# Mutations at the interface of a minibinder and a nucleotidyl transferase domain

The target was a polymerase nucleotidyl transferase domain-containing protein.

Target sequence: MSSKKLSLEQIRKDLREFSRYEAVIYGSYVTGEYREGSDIDVAVITRVKDRKRNFEIQKELWKAKPIYDVRVFELLPLKVKASVMENYIVLFGDELEISEYFYHWRKMWEDVRHRISYHSSYREKMEAIERRKRLLEILKDGGSVFP

Starting binder sequence: QLTRAEKFRILFLKLKDRIESMYKNYLKKNPGADKEEVKKLYDELLIEAFEDLYAESYGDGFDELFQ

Structure prediction before any mutation:
Amino acid sequence: MSSKKLSLEQIRKDLREFSRYEAVIYGSYVTGEYREGSDIDVAVITRVKDRKRNFEIQKELWKAKPIYDVRVFELLPLKVKASVMENYIVLFGDELEISEYFYHWRKMWEDVRHRISYHSSYREKMEAIERRKRLLEILKDGGSVFP
Amino acid sequence: QLTRAEKFRILFLKLKDRIESMYKNYLKKNPGADKEEVKKLYDELLIEAFEDLYAESYGDGFDELFQ
């Protein structure tokens, strides 16, 4: 008996307000690296392409208890999507329908992964630096600029 | 110790509050501006900042961003 890990039954109960969505667990919970106090990673599948609609859905998902890191699958970076599709447990929805949807993304990821070998780690590093710079400009100026 | 989910929520709330302040300051400095058009621009800024934070939360150095 492991006292370190919430059961799937308890997780489904805690997240039942989101059961209208397809959803999977991923990350350390499924890889066996989970430790007490770790986040439980959940990806909600919306099947929505519109980023504004998915952003609104993401805001709803943050009503979950803080132990759950609940994300919209369609908003995940492609590398993270790949890790979800590689190793997951279904929380809500039909396993075959989810695997068919993931097949679509897996095909897209395999094409992008081949092309990413030309974008080098240098481009990825520069994009991360610029992203961090933009965030810091907003966060550091957020309340300290006005007396 | 805060979880990654808790840190992400805290940072998002800071982003939202800061962007709302920026919106209000812009309208104060530009009283003739079309409020609906300006709101669309700041809503887009929030979505872009959210997407940046989303990516950062999976990267090395996320904890440093929180501090």
């Amino acid at each position: 008996m492991s006292s370190k890990k919430l059961s799937l039954e308890q997780i489904r109960k805690d997240l039942r307000e989101f059961s209208r969505y397809e959803a999977v667990i991923y990350g350390s919970y499924v890889t066996g690296e989970y430790r007490e106090g770790s986040d439980i990673d959940v990806a909600v599948i919306t099947r929505v392409k519109d980023r504004k609609r998915n952003f609104e859905i993401q805001k709803e998902l943050w009503k979950a208890k803080p132990i759950y890191d609940v994300r919209v699958f369609e908003l995940l970076p492609l590398k993270v999507k790949a890790s979800v599709m590689e190793n997951y447990i279904v929380l809500f929805g039909d396993e075959l329908e989810i695997s068919e949807y993931f097949y679509h993304w897996r095909k897209m990821w395999e094409d992008v992964r081949h092309r990413i070998s030309y974008h080098s780690s240098y481009r990825e590093k520069m994009e991360a630096i610029e992203r961090r710079k933009r965030l810091l400009e907003i966060l550091k100026d957020g309340g300290s600029v006005f007396p | 110790q805060l979880t990654r989910a808790e840190k992400f929520r805290i940072l998002f709330l800071k982003l939202k509050d800061r962007i709302e302040s920026m919106y209000k300051n812009y309208l104060k400095k530009n009283p003739g501006a079309d409020k609906e058009e300006v709101k669309k621009l700041y809503d887009e800024l929030l979505i872009e900042a959210f997407e940046d934070l989303y990516a950062e939360s999976y990267g090395d150095g996320f904890d440093e961003l929180f501090q």

All structures and binding effects below were predicted rather than measured, and they could be mistaken.

## Helices 1 and 2 of the binder

The first variant, serine 21 to lysine, was predicted to bind the target about as well as the parent sequence, which was kept. Neither side chain made a steady contact from this position in helix 1. A few contacts appeared elsewhere, including binder Met22 against target Gly142, but brought no evident advantage.

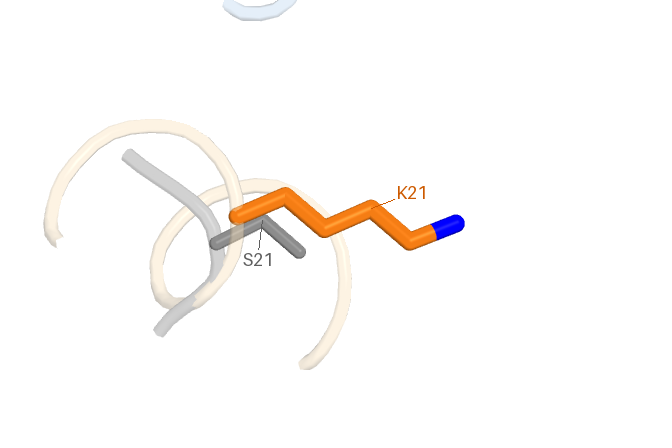
Serine 21 to lysine, with no target residue near enough to draw; close-ups show old side chains in gray, new ones in orange and target residues in blue. In every panel, a dashed line is a polar contact in that particular model; the text goes by what most predictions agree on, which may be fewer bonds.

Arginine 18 to alanine with leucine 53 to glutamate was likely very detrimental to binding relative to the parent sequence, and was discarded. In helix 1, Arg18 had packed against target Ile138 and Asp141 and hydrogen-bonded to the latter's backbone. In helix 2, Leu53 had rested on target Leu135. The variant could not be placed reliably on the target. Alanine lacks the reach of arginine, and glutamate is a poor partner for leucine, so either mutation could have been responsible.

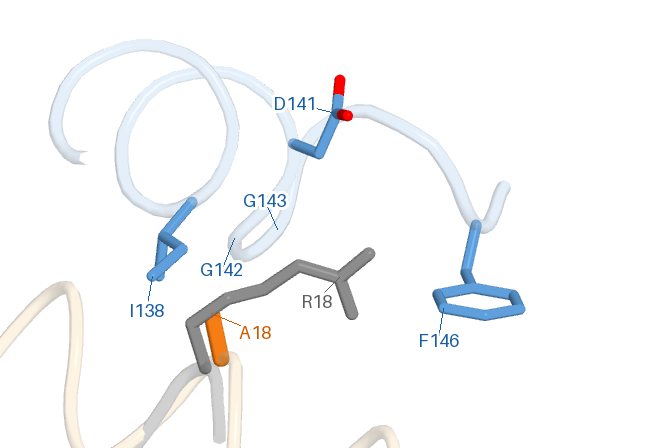
Arginine 18 to alanine, with the variant laid onto the earlier pose near target Ile138, Asp141 and Phe146.

According to the structural model, leucine 45 to isoleucine with tyrosine 58 to isoleucine decreased binding, so neither was retained. Both lay in helix 2. Position 45 exchanged a glancing contact with target Ile138 for packing on Phe146. Binder Tyr58 had hydrogen-bonded to target Tyr26 and lain against Arg71, Leu76, Pro77 and Val80, whereas isoleucine reached only Pro77 and Val80. Losing the ring and its hydroxyl was the more plausible cause, although it was not tested alone.

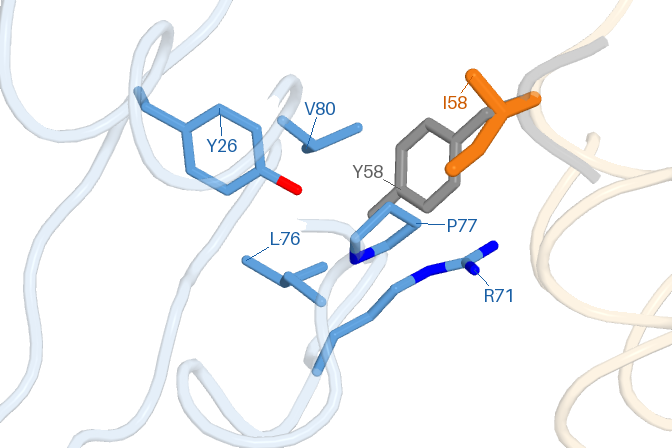
Tyrosine 58 to isoleucine, with target Tyr26, Arg71, Leu76, Pro77 and Val80.

## Helix 3 and the aromatic and aliphatic patches

Predicted affinity following glutamate 64 to tryptophan fell below that of the parent sequence, which stayed in place. Glu64, in helix 3, had only grazed target Arg132, while tryptophan packed against Arg132, Leu135 and Leu136. However, binder Leu53 lost its contact with target Leu135, and binder Gly61 and Leu65 lost theirs with target Arg132. The large ring appeared to displace its neighbors from a surface they already covered.

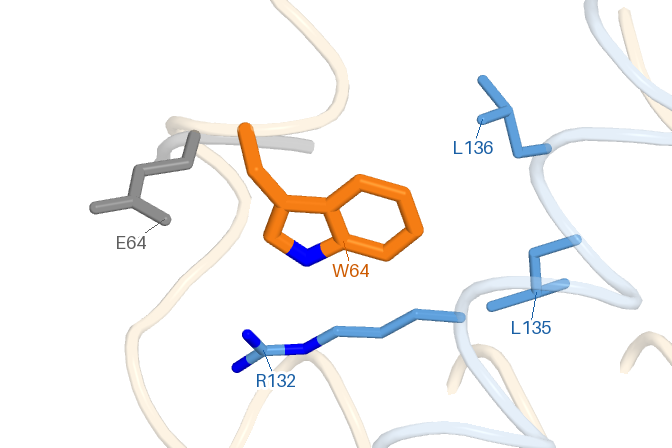
Glutamate 64 to tryptophan, with target Arg132, Leu135 and Leu136.

The variant combining phenylalanine 8 to arginine and glutamate 51 to arginine was predicted to be a far worse binder than the parent sequence, and was dropped. Phe8, in helix 1, had packed on target Trp62, and Glu51, in helix 2, had formed a salt bridge with the target's Arg51. No dependable bound structure emerged. The pair removed an aromatic contact and put positive charge where a target arginine would probably repel it, but the two effects could not be separated.

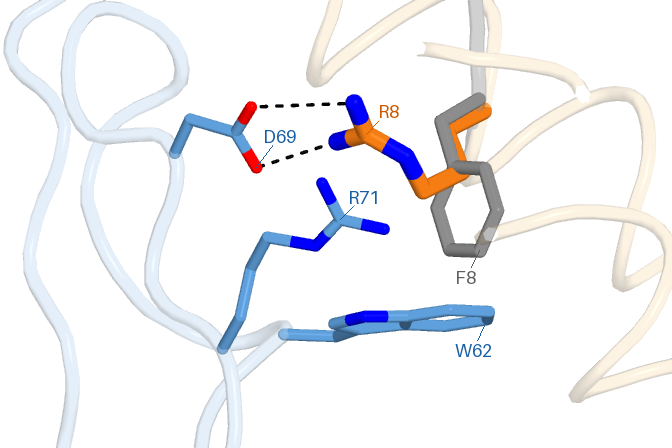
Phenylalanine 8 to arginine, with target Trp62, Asp69 and Arg71.

Leucine 11 to glutamine with leucine 15 to phenylalanine, both in helix 1, was likely highly unfavorable for binding and was not carried forward. Leu11 had brushed target Leu139, and glutamine found no steady partner. Leu15 had fitted against target Leu135, Ile138 and Leu139, but phenylalanine met Leu136 instead. The binder shifted on the target, and its Arg18 and Ile19 left target Ile138. This aliphatic patch may have accommodated the ring poorly, though the polar glutamine could also have contributed.

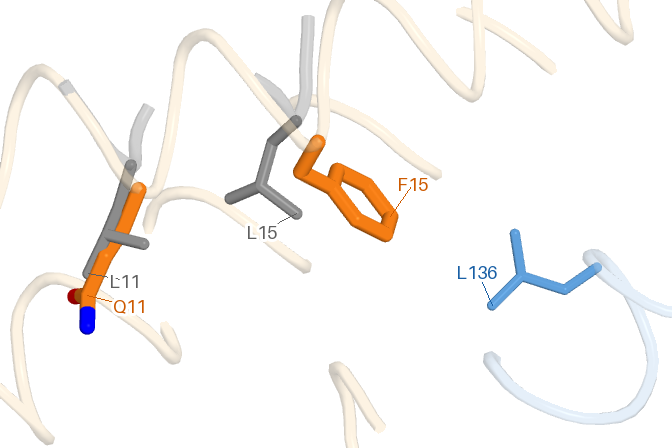
Leucine 15 to phenylalanine and leucine 11 to glutamine, with the old binder laid onto the new pose near target Leu136.

In the model, isoleucine 47 to leucine increased binding, and this variant became the parent sequence. In helix 2, Ile47 had packed on target Lys52 and Phe55; leucine kept Phe55 and lay against Arg51 instead of Lys52. Elsewhere, binder Leu65 lost contact with target Arg132. The contacts alone did not explain the gain. Leucine branches farther from the backbone and favors helices more than isoleucine does, which may have improved the fit.

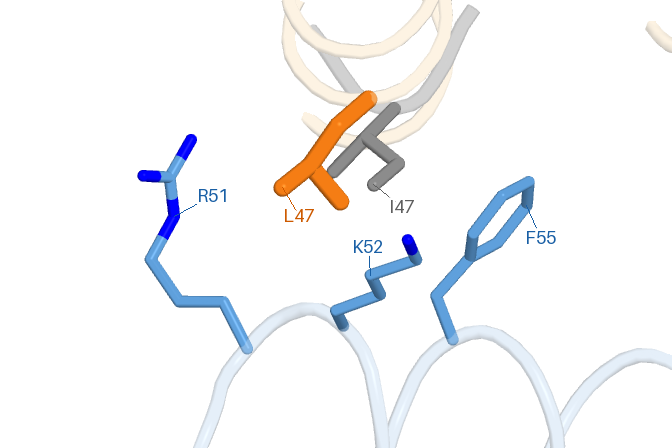
Isoleucine 47 to leucine, with target Arg51, Lys52 and Phe55.

## The charged contacts and the loop after helix 2

Computed affinity dropped sharply following arginine 4 to aspartate, aspartate 52 to glutamine and tyrosine 58 to glutamine, so the parent sequence was unchanged. Arg4, at the start of helix 1, had formed salt bridges with target Asp41 and Asp69, despite lying near Arg71. Binder Asp52 had paired with target Arg134 and packed on Arg131 and Leu135, while Tyr58 had occupied its site by target Tyr26. The model gave no trustworthy placement. A charge reversal beside acidic residues, a neutralized salt-bridge partner and a missing ring were each plausible causes.

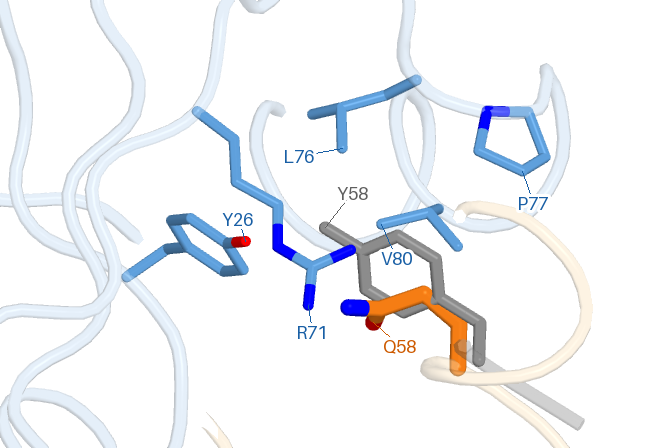
Tyrosine 58 to glutamine, with target Tyr26, Arg71, Leu76, Pro77 and Val80.

The variant carrying arginine 9 to glutamine and glycine 61 to glutamate was a better predicted binder than the parent sequence and replaced it. Gln9, in helix 1, packed on target Trp62 as arginine had. In the loop after helix 2, Glu61 kept the backbone hydrogen bond that glycine had made to target Arg132 and added a salt bridge to it. That bridge was the visible gain, but removing a positive charge near a largely basic surface may also have helped.

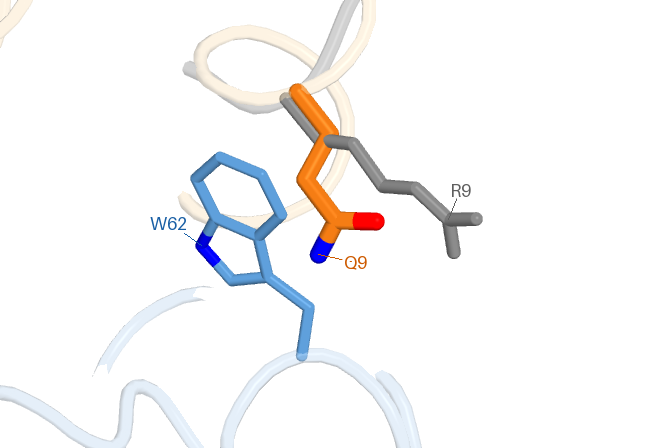
Arginine 9 to glutamine, with target Trp62.

Glutamate 61 to proline was likely to harm binding severely relative to the new parent sequence, and was rejected. Glu61 had engaged target Arg132 through both backbone and side chain, and the proline variant had no well-defined bound position. Because glycine had also supported binding here, lost charge seemed an insufficient explanation. Proline restricts the backbone and lacks an amide hydrogen, so it probably distorted the loop.

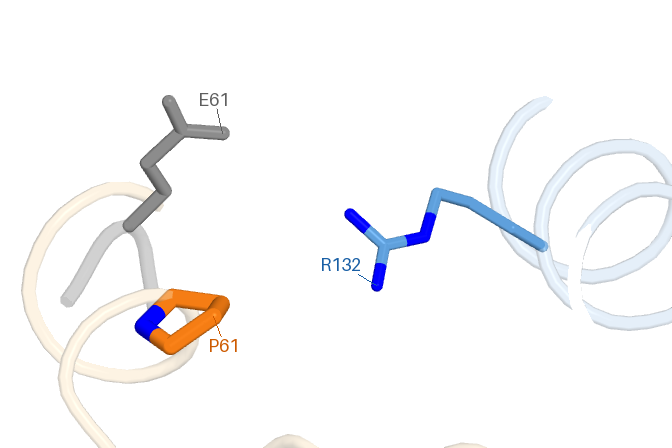
Glutamate 61 to proline, with target Arg132.

## Helix 2 and its neighbors on helix 1

According to the model, phenylalanine 50 to leucine, alanine 55 to serine and glutamate 56 to proline together greatly decreased binding, and the set was discarded. Phe50 had touched target Phe55, Gln58, Trp62 and Leu75, of which leucine kept only Phe55. Ala55 had packed on target Arg131, whereas serine made only marginal contacts. Glu56 had formed salt bridges with target Arg131 and Arg132 and packed on Leu135, but proline lay against Arg71 and Val80. The binder moved, and its Ser57 and Tyr58 lost their hydrogen bonds to target Arg71 and Tyr26. Proline, a helix breaker, was the leading suspect.

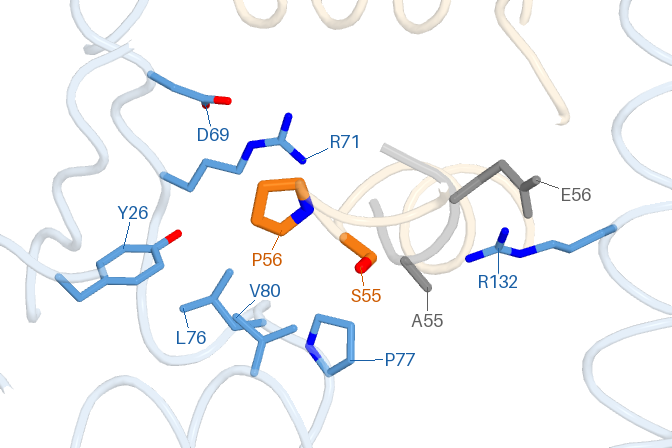
Glutamate 56 to proline and alanine 55 to serine, with the old binder laid onto the new pose near target Tyr26, Arg71, Val80 and Arg132.

Relative to the parent sequence, modeled affinity decreased following leucine 45 to lysine and leucine 47 to phenylalanine, and neither was kept. Lys45 packed on target Ile138, which leucine had only skimmed. Phe47 added target Lys52 to its contacts with Arg51 and Phe55. Meanwhile, binder Glu44 lost its salt bridge to target Arg51, and binder Phe50 left target Trp62. The ring may have crowded its neighbors, or the added positive charge may have been unfavorable.

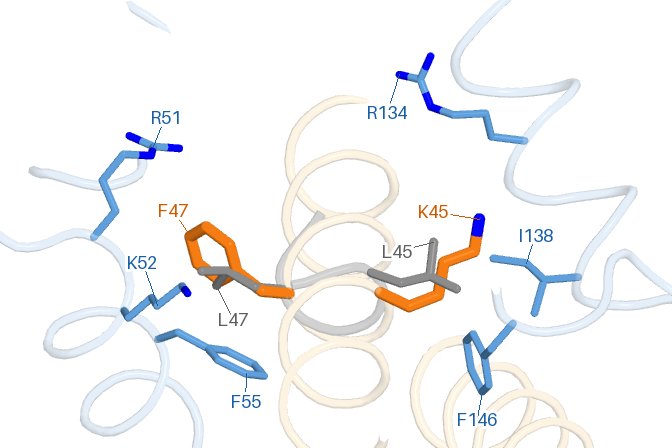
Leucine 47 to phenylalanine and leucine 45 to lysine, with target Arg51, Lys52, Phe55, Arg134, Ile138 and Phe146.

The variant with lysine 16 to glutamate, phenylalanine 50 to leucine and glutamate 56 to valine was predicted to bind better than the parent sequence, and took its place. In helix 1, Lys16 had lacked a steady partner, whereas glutamate formed a salt bridge with target Lys59. Leu50 again touched only target Phe55, but binder Phe8, Phe12 and Leu13 gained contacts with target Gln58, Lys59 and Trp62, respectively. The smaller residue may have let helix 1 settle closer. Val56 gave up the salt bridges to target Arg131 and Arg132 but packed on Arg131 and Leu135. No mutation could be credited alone, though Leu50 was evidently tolerated, strengthening the case against Pro56 in the earlier variant.

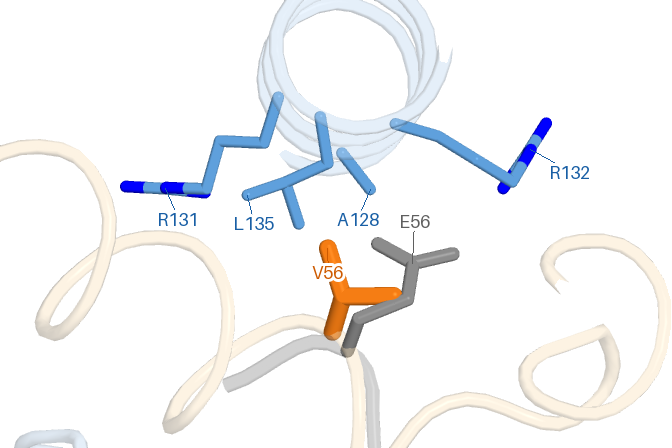
Glutamate 56 to valine, with target Ala128, Arg131, Arg132 and Leu135.

Glutamate 48 to aspartate, glutamate 51 to serine and aspartate 60 to glutamate were together likely neutral for binding, and the parent sequence was retained. Binder Glu51 had packed on target Arg51 and Phe55 and formed a salt bridge with the arginine; serine kept only a hydrogen bond to it. Asp48 formed a salt bridge with that arginine, which Glu48 had not steadily contacted, and this may have compensated. Loop position 60 had no lasting contact with either side chain.

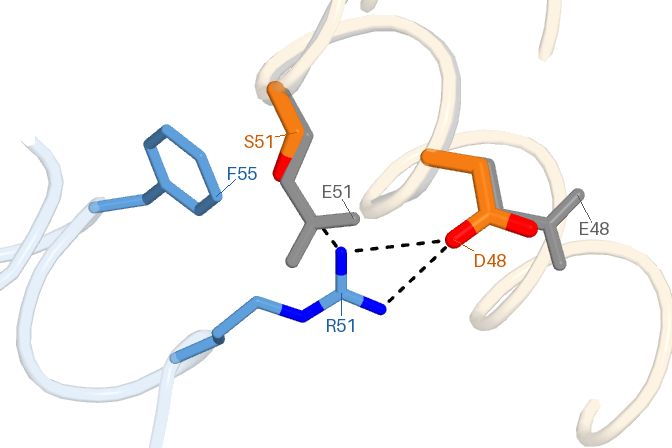
Glutamate 51 to serine and glutamate 48 to aspartate, with target Arg51 and Phe55.

In the structural model, aspartate 43 to glutamate, glutamate 51 to serine and alanine 55 to valine left binding essentially unaffected, and were not adopted. The longer Glu43 turned a faint contact with target Lys52 into a salt bridge, and Val55 packed on target Pro77 as well as Arg131. Ser51 again hydrogen-bonded to target Arg51, while binder Glu48 supplied a salt bridge. The gains may have offset what Glu51 had provided.

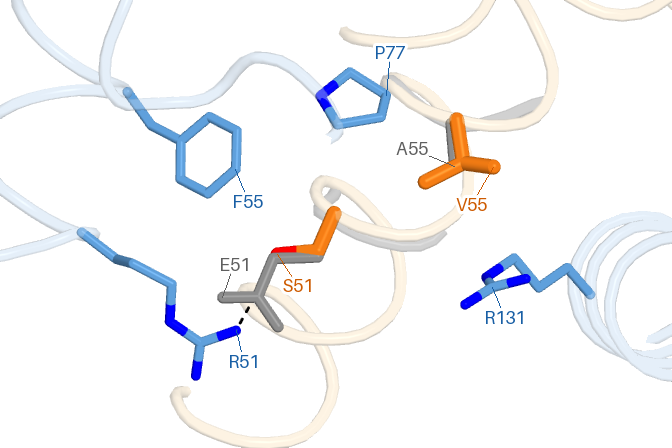
Glutamate 51 to serine and alanine 55 to valine, with target Arg51, Phe55, Pro77 and Arg131.

Predicted affinity fell far below that of the parent sequence following phenylalanine 8 to tryptophan, glutamine 9 to tryptophan and glutamate 51 to tryptophan, so all were dropped. Trp8 kept target Gln58 and Arg71 but lost Trp62, while Trp9 packed on that residue as glutamine had. Binder Trp51 lay against target Arg51 and Leu75, giving up Phe55 and the salt bridge. Since the serine variants had tolerated losing that bridge, excess bulk was the likelier cause, though its site was uncertain.

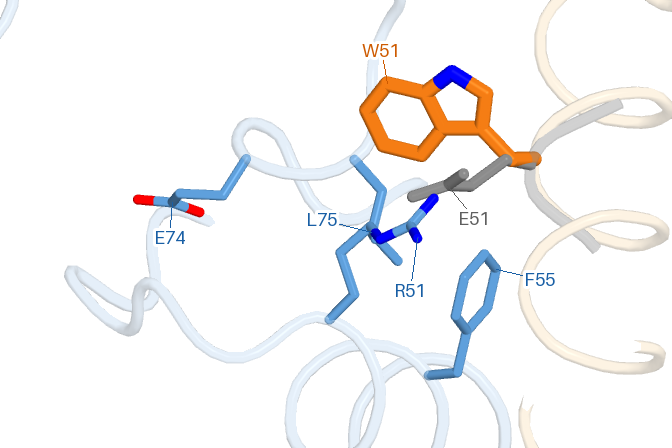
Glutamate 51 to tryptophan, with target Arg51, Phe55, Glu74 and Leu75.

## The edges of the interface

The variant with serine 21 to lysine and aspartate 60 to glutamate was predicted to bind about as well as the parent sequence, which was kept. Neither the helix 1 position nor the loop position made steady contact before or after, consistent with the earlier variants at these sites.

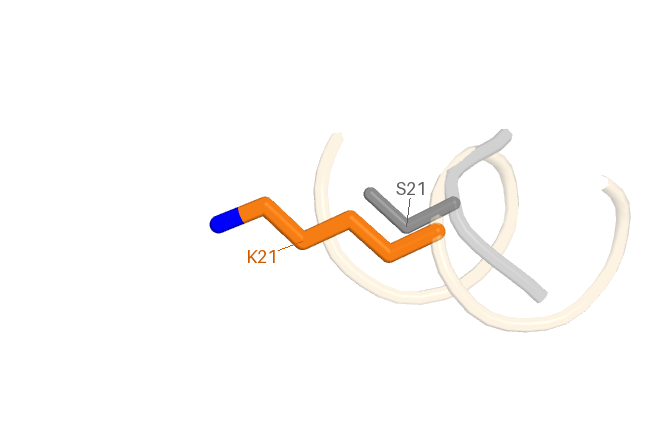
Serine 21 to lysine, with no target residue close enough to draw.

## The resulting interface

The best design carried arginine 9 to glutamine, lysine 16 to glutamate, isoleucine 47 to leucine, phenylalanine 50 to leucine, glutamate 56 to valine and glycine 61 to glutamate. It was predicted to bind far better than the starting design, with a confidently modeled interface.

Final binder sequence: QLTRAEKFQILFLKLEDRIESMYKNYLKKNPGADKEEVKKLYDELLLEALEDLYAVSYGDEFDELFQ

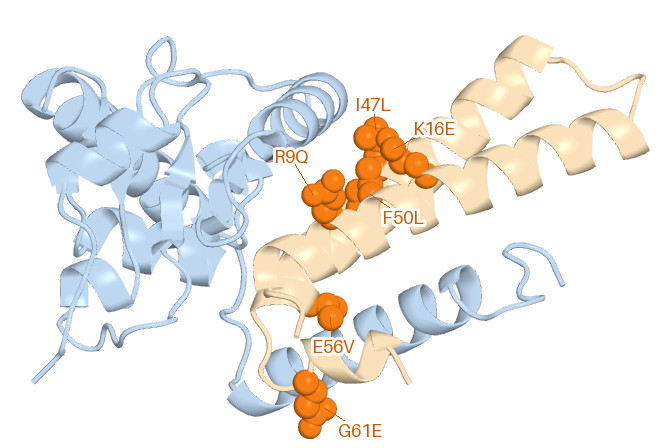
The whole final complex, with the target in pale blue, the binder in pale orange and side chains that differ from the start as orange spheres.

The predictions favored nonpolar side chains of suitable size on two target patches. Binder Phe8, Phe12, Leu47 and Leu50 covered the surface around target Phe55 and Trp62, while binder Leu15, Ile19, Leu53 and Val56 covered the one around target Leu135 and Ile138. Between them, binder Tyr54 and Tyr58 combined ring packing with hydrogen bonds near target Arg71, although Tyr54 was never varied.

Around this core, the predictions favored complementary charges: binder Arg4 by target Asp41 and Asp69, and acidic residues at binder positions 16, 52 and 61 facing target Lys59, Arg134 and Arg132. Target Arg51 appeared to accept an acidic partner from binder position 48 or 51. Binder Arg18 reached the backbone of the target's C-terminal loop, while positions 21 and 60 were indifferent to the substitutions tried.

The predictions disfavored proline at binder position 61 and tryptophan at 64. With less certainty, because these mutations came in groups, they also disfavored proline at 56, larger rings at 8, 15, 47 or 51, loss of Tyr58 or Arg18, and charges matching those of nearby target residues.